# Designing a minibinder for a YkgJ family cysteine cluster protein

The chemical problem at this site is to satisfy several kinds of surface at once: an exposed strand edge that offers backbone hydrogen bonds, greasy helical faces, and loops dotted with charge. The target is a YkgJ family cysteine cluster protein from Nannocystis sp. ILAH1, possibly just one domain of it.

Target sequence: MLQHDLDRQVDLQNSRIADLGSPSRCRRGCDACCHNWVDALPEEARAILEAIRAREGAAGVAALVVAANEHVAAARAAGNSRAWFLLRRPCLFLRDGACTVYAQRPFTCRAYHVTSEPADCSLERPGAPVIRVNHLPAMRAYLDHFGSCTDFLPALVVAQAEDKTPWT

The starting minibinder, 79 residues long: DPEAEEALDYLREVFKGDPDAYEKYMENPAFQRDFKNQVREALAISDKIIFIFLLEDKTVTVTITRKNGKLEFESEIEQ

This is the structural model for those sequences.
Amino acid sequence: MLQHDLDRQVDLQNSRIADLGSPSRCRRGCDACCHNWVDALPEEARAILEAIRAREGAAGVAALVVAANEHVAAARAAGNSRAWFLLRRPCLFLRDGACTVYAQRPFTCRAYHVTSEPADCSLERPGAPVIRVNHLPAMRAYLDHFGSCTDFLPALVVAQAEDKTPWT
Amino acid sequence: DPEAEEALDYLREVFKGDPDAYEKYMENPAFQRDFKNQVREALAISDKIIFIFLLEDKTVTVTITRKNGKLEFESEIEQ
């Protein structure tokens, strides 16, 4: 339900970006944002976990938790999103240049838009201009719903995997 | 992180003329955190960021350029 509303807001953002005369270069199969610090909501992490459990079973979830704990340790050592970005660690869900949980992407990943070349956001092309588009009404809807509960996505994955509260 | 804080301070000045947007976004801690993350990540790989903020009734563009170790700011509001 929340992800459906966010998808509508992201679609509005994409339409307005196209009206600016420079369509978003972010698409399925683009991994420019998949090295960023991703803050998410517990509900978003839980949706991802349920998708992984359905697709890969308990073994897939167990492997994900191990990798997520390694990411948490590295993020704590890095201390902030800039330092994390500079580590160039791929997202837990990046495989072969694509997100393996694309339908369950957190808002920050759904709303990530760069109108310059995708490579301009990587360390391989330092100095290129970065253009960031922020659709404030979409962001407001997200923040109003859950704004005080965000945390680093791998940390939420670990926490949600340990949470035995039944879903309803 | 002085660059991200300086950028946020500038953004607050840009939005002072729009009290509704100021209250909704500039005073929101989660927005502040997200904006500062965007600044830190972009300035790690570039000396120039162009932020395009889409609102219901206008577009606010803020350009941040690092020049000689200092940030320079420019903004435009299109209604």

All structures and binding outcomes here come from computation, not experiment. The binder pairs its first strand with the target's Val130 to Leu136 segment and lays its third helix alongside. Each variant makes one mutation in the template, meaning the best design so far. The mutated residue is always the binder's, and the partners it touches are the target's.

## The loop after the third helix

We begin with serine 46 to lysine. The serine hydrogen bonds to the backbone of the target's Ala128. The variant is expected to be a stronger binder and becomes the template. Lysine keeps that bond, adds one to the Arg125 backbone, and lies against Pro126, Ala128 and Val130. Its length probably lets it engage more of this target loop.

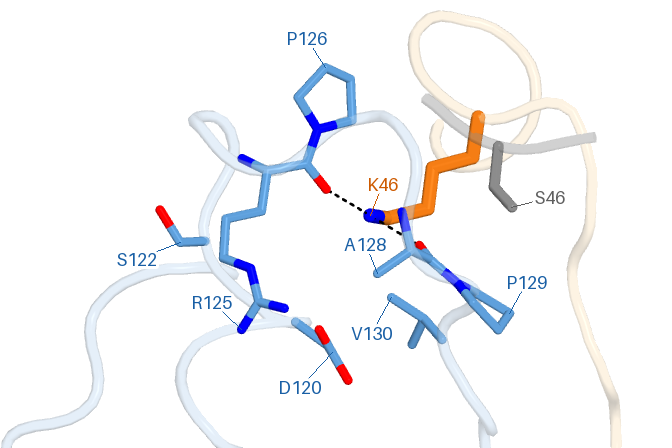
Serine 46 to lysine near Arg125, Pro126, Ala128 and Val130, with the old side chain gray, the new one orange and target residues blue. The close-ups each come from a single predicted structure, whose polar contacts are dashed; the text follows the consensus of the predictions, so the two can differ.

## The second and third helices

Alanine 30 to phenylalanine changes a third-helix residue resting against Leu143 and Ser148. Stronger binding is predicted, so the mutation is carried forward. The ring meets Phe107, Tyr142, Leu143 and Thr150, apparently covering a hydrophobic patch that a methyl group leaves mostly bare. Elsewhere, the binder's Lys46 now forms a salt bridge with the target's Asp120.

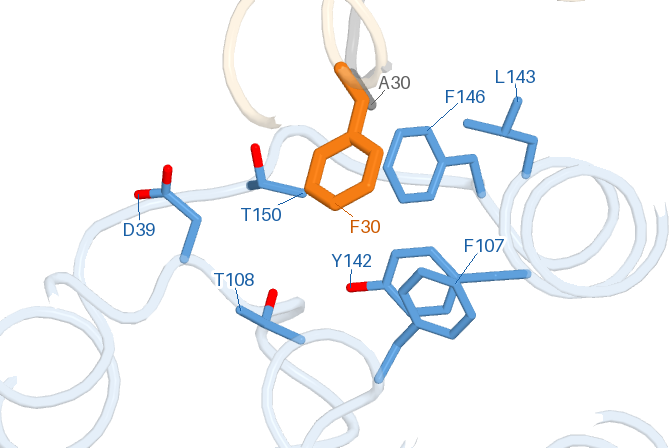
Alanine 30 to phenylalanine among the target's Phe107, Tyr142, Leu143 and Thr150.

In the second helix comes tyrosine 25 to leucine. The tyrosine touches Leu136 and Arg140 and hydrogen bonds to the Leu136 backbone. Expected binding is about the same, and the template stays. Leucine loses the bond but contacts Leu136 and Met139, so nonpolar packing may be enough here.

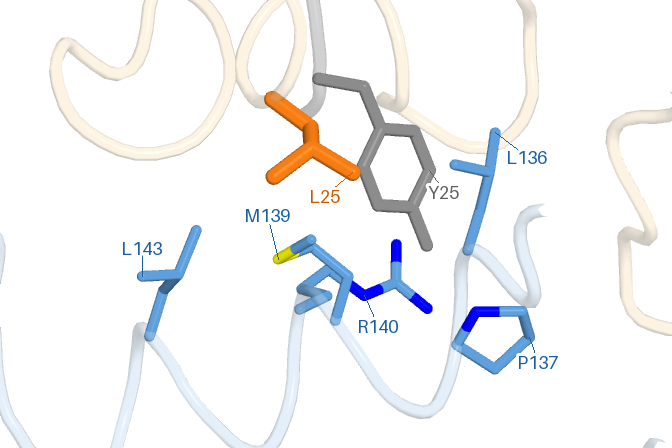
Tyrosine 25 to leucine beside the target's Leu136, Met139 and Arg140.

Back on the third helix, aspartate 34 to tyrosine replaces a residue that only grazes Thr108, Asn134 and Met139. This variant is expected to be a stronger binder, and the template now carries Lys46, Phe30 and Tyr34. The tyrosine sits against Phe107, Thr108 and Met139 and hydrogen bonds to Arg132. It likely helps by exchanging a poorly engaged charge for a ring that suits both nonpolar and polar neighbors.

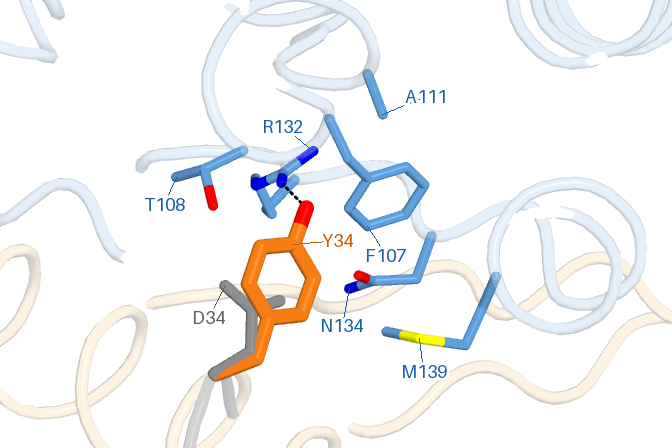
Aspartate 34 to tyrosine with the target's Phe107, Thr108, Met139 and Arg132.

Tyrosine 25 to phenylalanine removes the hydroxyl from a residue that bonds to the Leu136 backbone and now touches Leu136, Met139, Arg140 and Leu143. The prediction hardly moves, and tyrosine stays. Phenylalanine keeps the same packing partners, again suggesting that the hydrogen bond is dispensable.

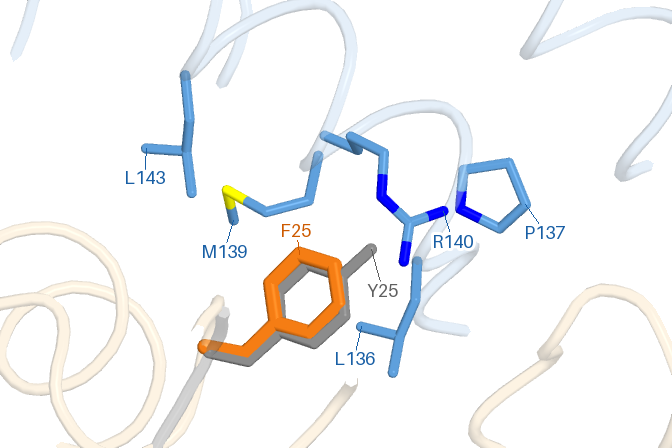
Tyrosine 25 to phenylalanine near the target's Leu136, Met139, Arg140 and Leu143.

Glutamate 27 to glutamine neutralizes a second-helix residue with no lasting target contact. The variant should bind about as well as the template and is not kept. Glutamine finds no partner either, which probably explains the indifference.

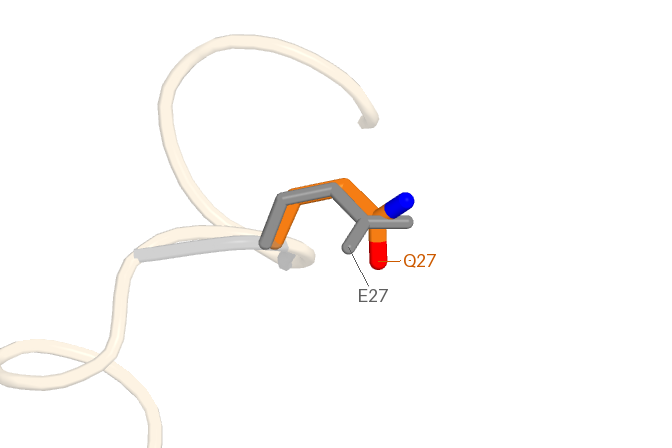
Glutamate 27 to glutamine, with no target residue near enough to draw.

## The polar contacts along the third helix and its loop

Lysine 46 to phenylalanine alters the residue that pairs with Asp120 and bonds to the backbones of Arg125 and Ala128. A weaker binder is expected, so lysine remains. The ring touches Asp120 and Val130 but makes none of those polar interactions. Bulk alone seems insufficient, even though the mutation removes a positive charge from beside Arg125.

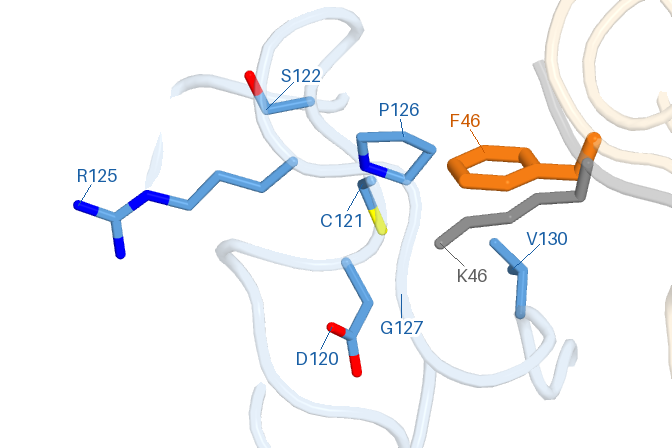
Lysine 46 to phenylalanine near the target's Asp120, Arg125 and Val130.

Next is asparagine 37 to glutamate, where the amide rests on Ser81 and hydrogen bonds to it. Predicted binding is far weaker, and the variant is dropped. Glutamate loses Ser81 and brings its negative charge close to Asp39, plausibly trading an attraction for a repulsion.

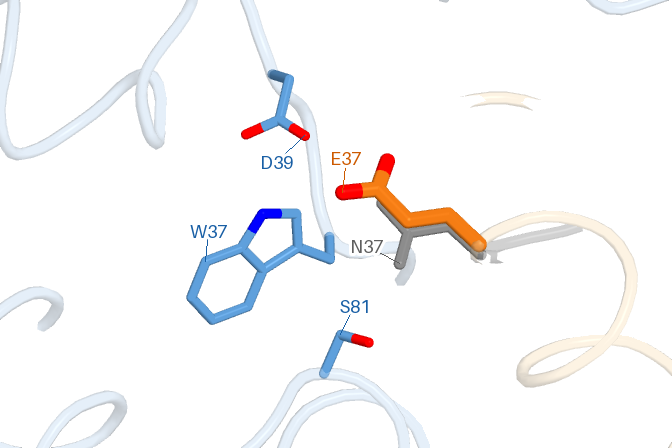
Asparagine 37 to glutamate with the target's Trp37, Asp39 and Ser81.

Glutamate 41 to aspartate shortens a side chain that lies against Asn36 and Phe85 and bonds to the Trp37 backbone. This too is expected to be a much weaker binder and is set aside. Aspartate retains only the Phe85 contact. Since the charge is the same, the likely issue is reach: without that methylene, the carboxylate falls short of the backbone.

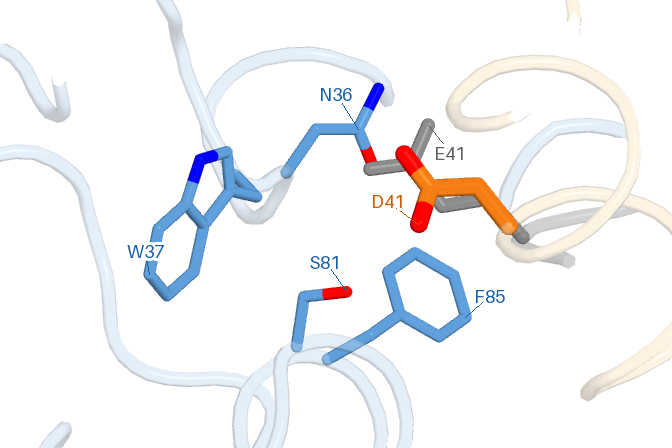
Glutamate 41 to aspartate beside the target's Asn36, Trp37 and Phe85.

## The paired strand

Leucine 54 to glutamate changes a strand residue nestled against Arg16, Val133 and His135. The variant is expected to bind more weakly, and leucine stays. Glutamate preserves the backbone pairing, touches Gln13 and Ile17, and makes a salt bridge with Arg16, but leaves Val133 and His135. An ion pair apparently cannot replace the leucine's fit.

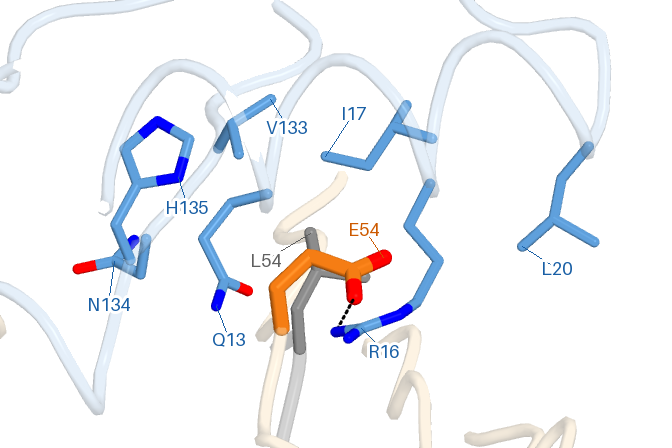
Leucine 54 to glutamate among the target's Gln13, Arg16, Ile17, Val133 and His135.

Its neighbor is mutated next, phenylalanine 53 to serine. The ring covers Asn134 and Leu136. The prediction is for a weaker binder, which is not adopted. Serine touches only Leu136 and presumably buries too little surface.

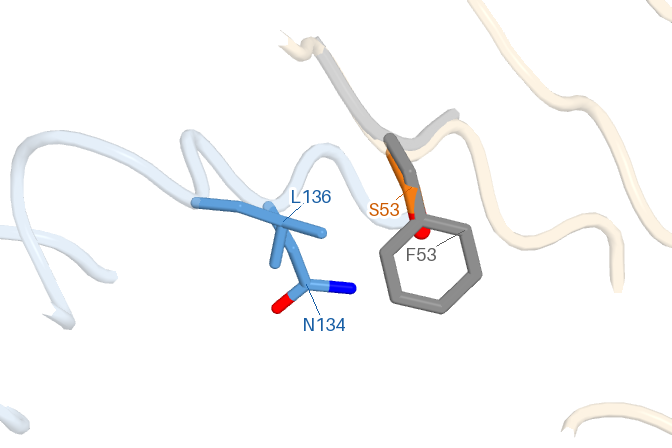
Phenylalanine 53 to serine beside the target's Asn134 and Leu136.

Phenylalanine 53 to glutamate puts an acid over the same two residues. Again weaker binding is expected, and the ring is retained. Glutamate hydrogen bonds to Asn134 but loses Leu136. Together, these variants suggest a need for a large nonpolar side chain spanning both partners.

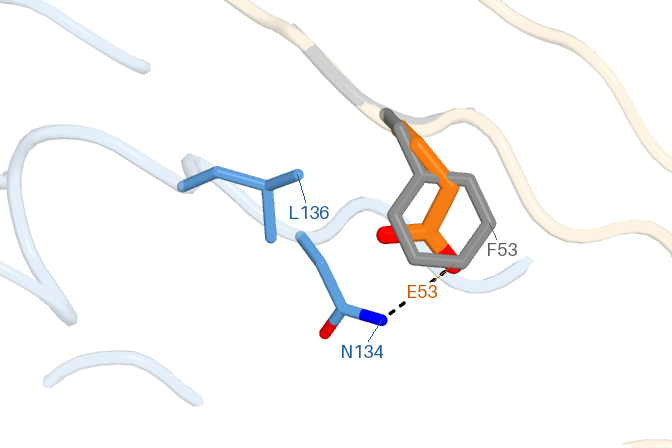
Phenylalanine 53 to glutamate beside the target's Asn134 and Leu136.

Just past the strand, leucine 55 to threonine changes a residue whose side chain touches Leu136 and whose backbone bonds to Arg16. Predicted strength is essentially unchanged, as is the template. Threonine keeps the backbone bond and gives up Leu136, a contact that seems to matter little from this position.

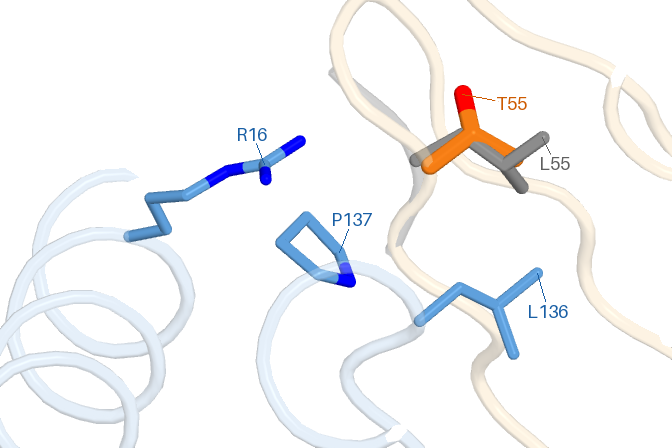
Leucine 55 to threonine near the target's Arg16, Leu136 and Pro137.

At the strand's other end, isoleucine 49 to valine trims a side chain lying on Val130. The variant is expected to be an equivalent binder, so isoleucine stays. Valine still reaches Val130, making the extra carbon look unnecessary.

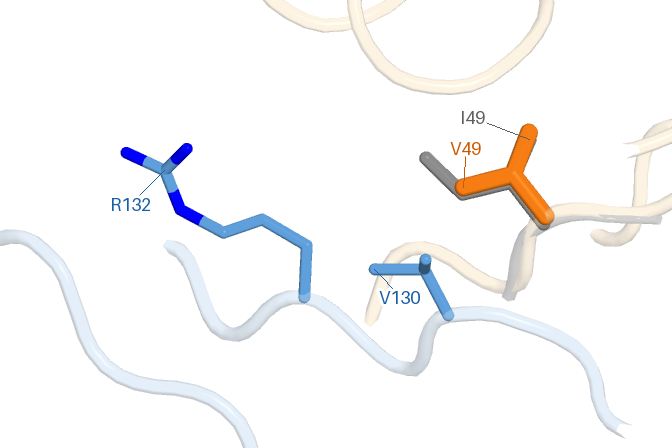
Isoleucine 49 to valine near the target's Val130 and Arg132.

## Around the rim and along the strand

Aspartate 1 to asparagine affects the binder's N-terminus, which just brushes Arg82. No real change in binding is predicted, and the mutation is left behind. Asparagine is equally peripheral, so the charge probably contributes little.

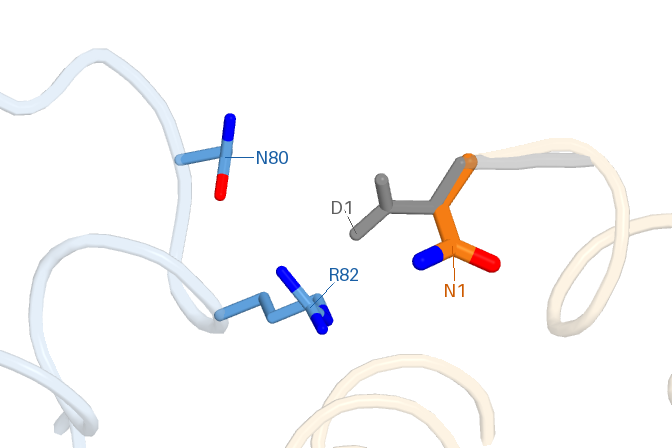
Aspartate 1 to asparagine near the target's Asn80 and Arg82.

Glutamate 56 to alanine shortens a loop residue that leans on Pro137. Here a weaker binder is expected, and glutamate is kept. Alanine scarcely reaches Pro137 or Arg16. Lost packing may be responsible, though the contacts do not show whether the charge also matters.

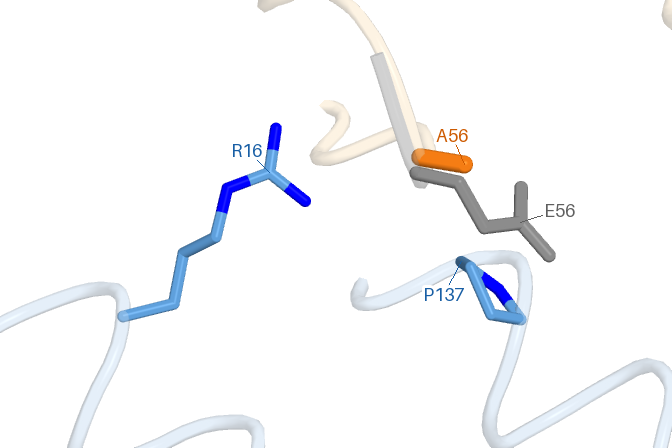
Glutamate 56 to alanine near the target's Arg16 and Pro137.

At the end of the third helix, isoleucine 45 to arginine replaces a residue tucked among Phe85, Cys121, Ser122, Leu123 and Glu124. Expected binding weakens, so the template stands. Arginine retains Phe85, Cys121 and Leu123 and bonds to the Cys121 backbone, but loses Ser122 and Glu124. A long, charged side chain probably suits this largely nonpolar niche less well.

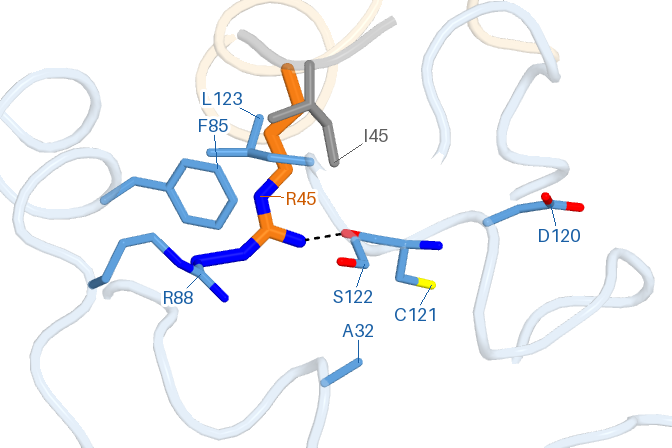
Isoleucine 45 to arginine among the target's Phe85, Cys121, Ser122 and Leu123.

Leucine 54 to tyrosine enlarges the strand residue that sits on Arg16, Val133 and His135. The variant is expected to be a far weaker binder and is discarded. Tyrosine keeps those partners and the backbone pairing while adding Ile17 and Leu20, so its own contacts do not explain the decline. The ring may disturb the fit elsewhere, since the binder's Tyr34 loses its bond to the target's Arg132.

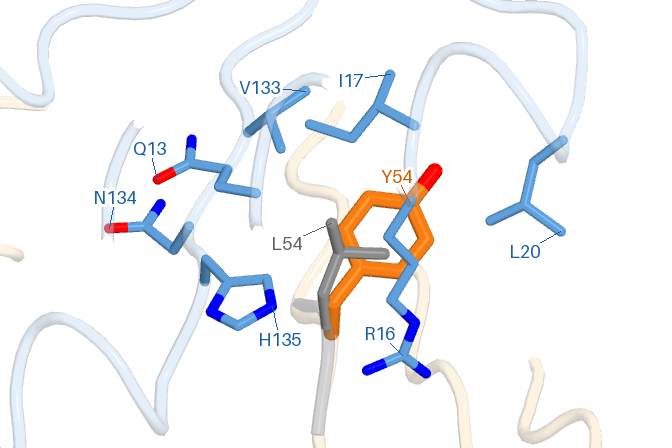
Leucine 54 to tyrosine among the target's Arg16, Ile17, Leu20, Val133 and His135.

## The interface as a whole

The best design combines serine 46 to lysine, alanine 30 to phenylalanine and aspartate 34 to tyrosine. It is expected to be a far stronger binder than the starting design, and its interface is predicted with confidence.

Final sequence: DPEAEEALDYLREVFKGDPDAYEKYMENPFFQRYFKNQVREALAIKDKIIFIFLLEDKTVTVTITRKNGKLEFESEIEQ

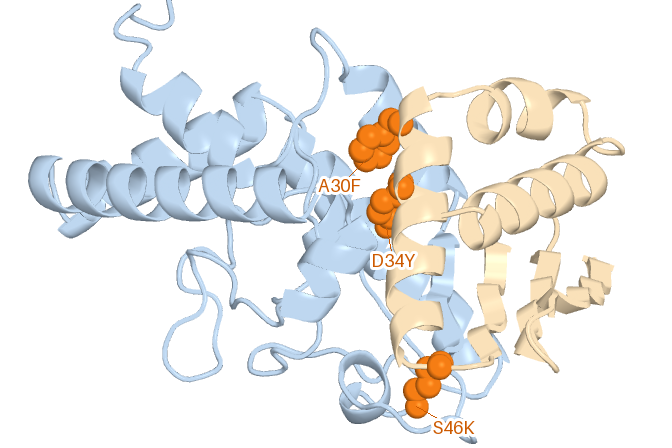
The final complex, with the target pale blue, the binder pale orange and side chains that differ from the start as orange spheres.

The predictions favor a binder that pairs its strand with the target's Val130 to Leu136 segment and covers the neighboring hydrophobic face with aromatic rings at positions 30 and 34. They favor nonpolar side chains of the right shape at other packing sites: isoleucine at 45, phenylalanine at 53 and leucine at 54. The polar positions call for a lysine at 46 to reach the target's Asp120 and loop backbone, a neutral amide at 37 for Ser81, and a full-length glutamate at 41 for the Trp37 backbone. Glutamate is also preferred to alanine at 56, while positions 1, 25, 27, 49 and 55 tolerate the substitutions tried.

They disfavor an acid at 37 near the target's Asp39, charges at 45, 53 or 54, shortened side chains at 41, 53 or 56, and the rings tried at 46 and 54. In these models, a new hydrogen bond or salt bridge does not make up for displacing a well-fitted nonpolar side chain.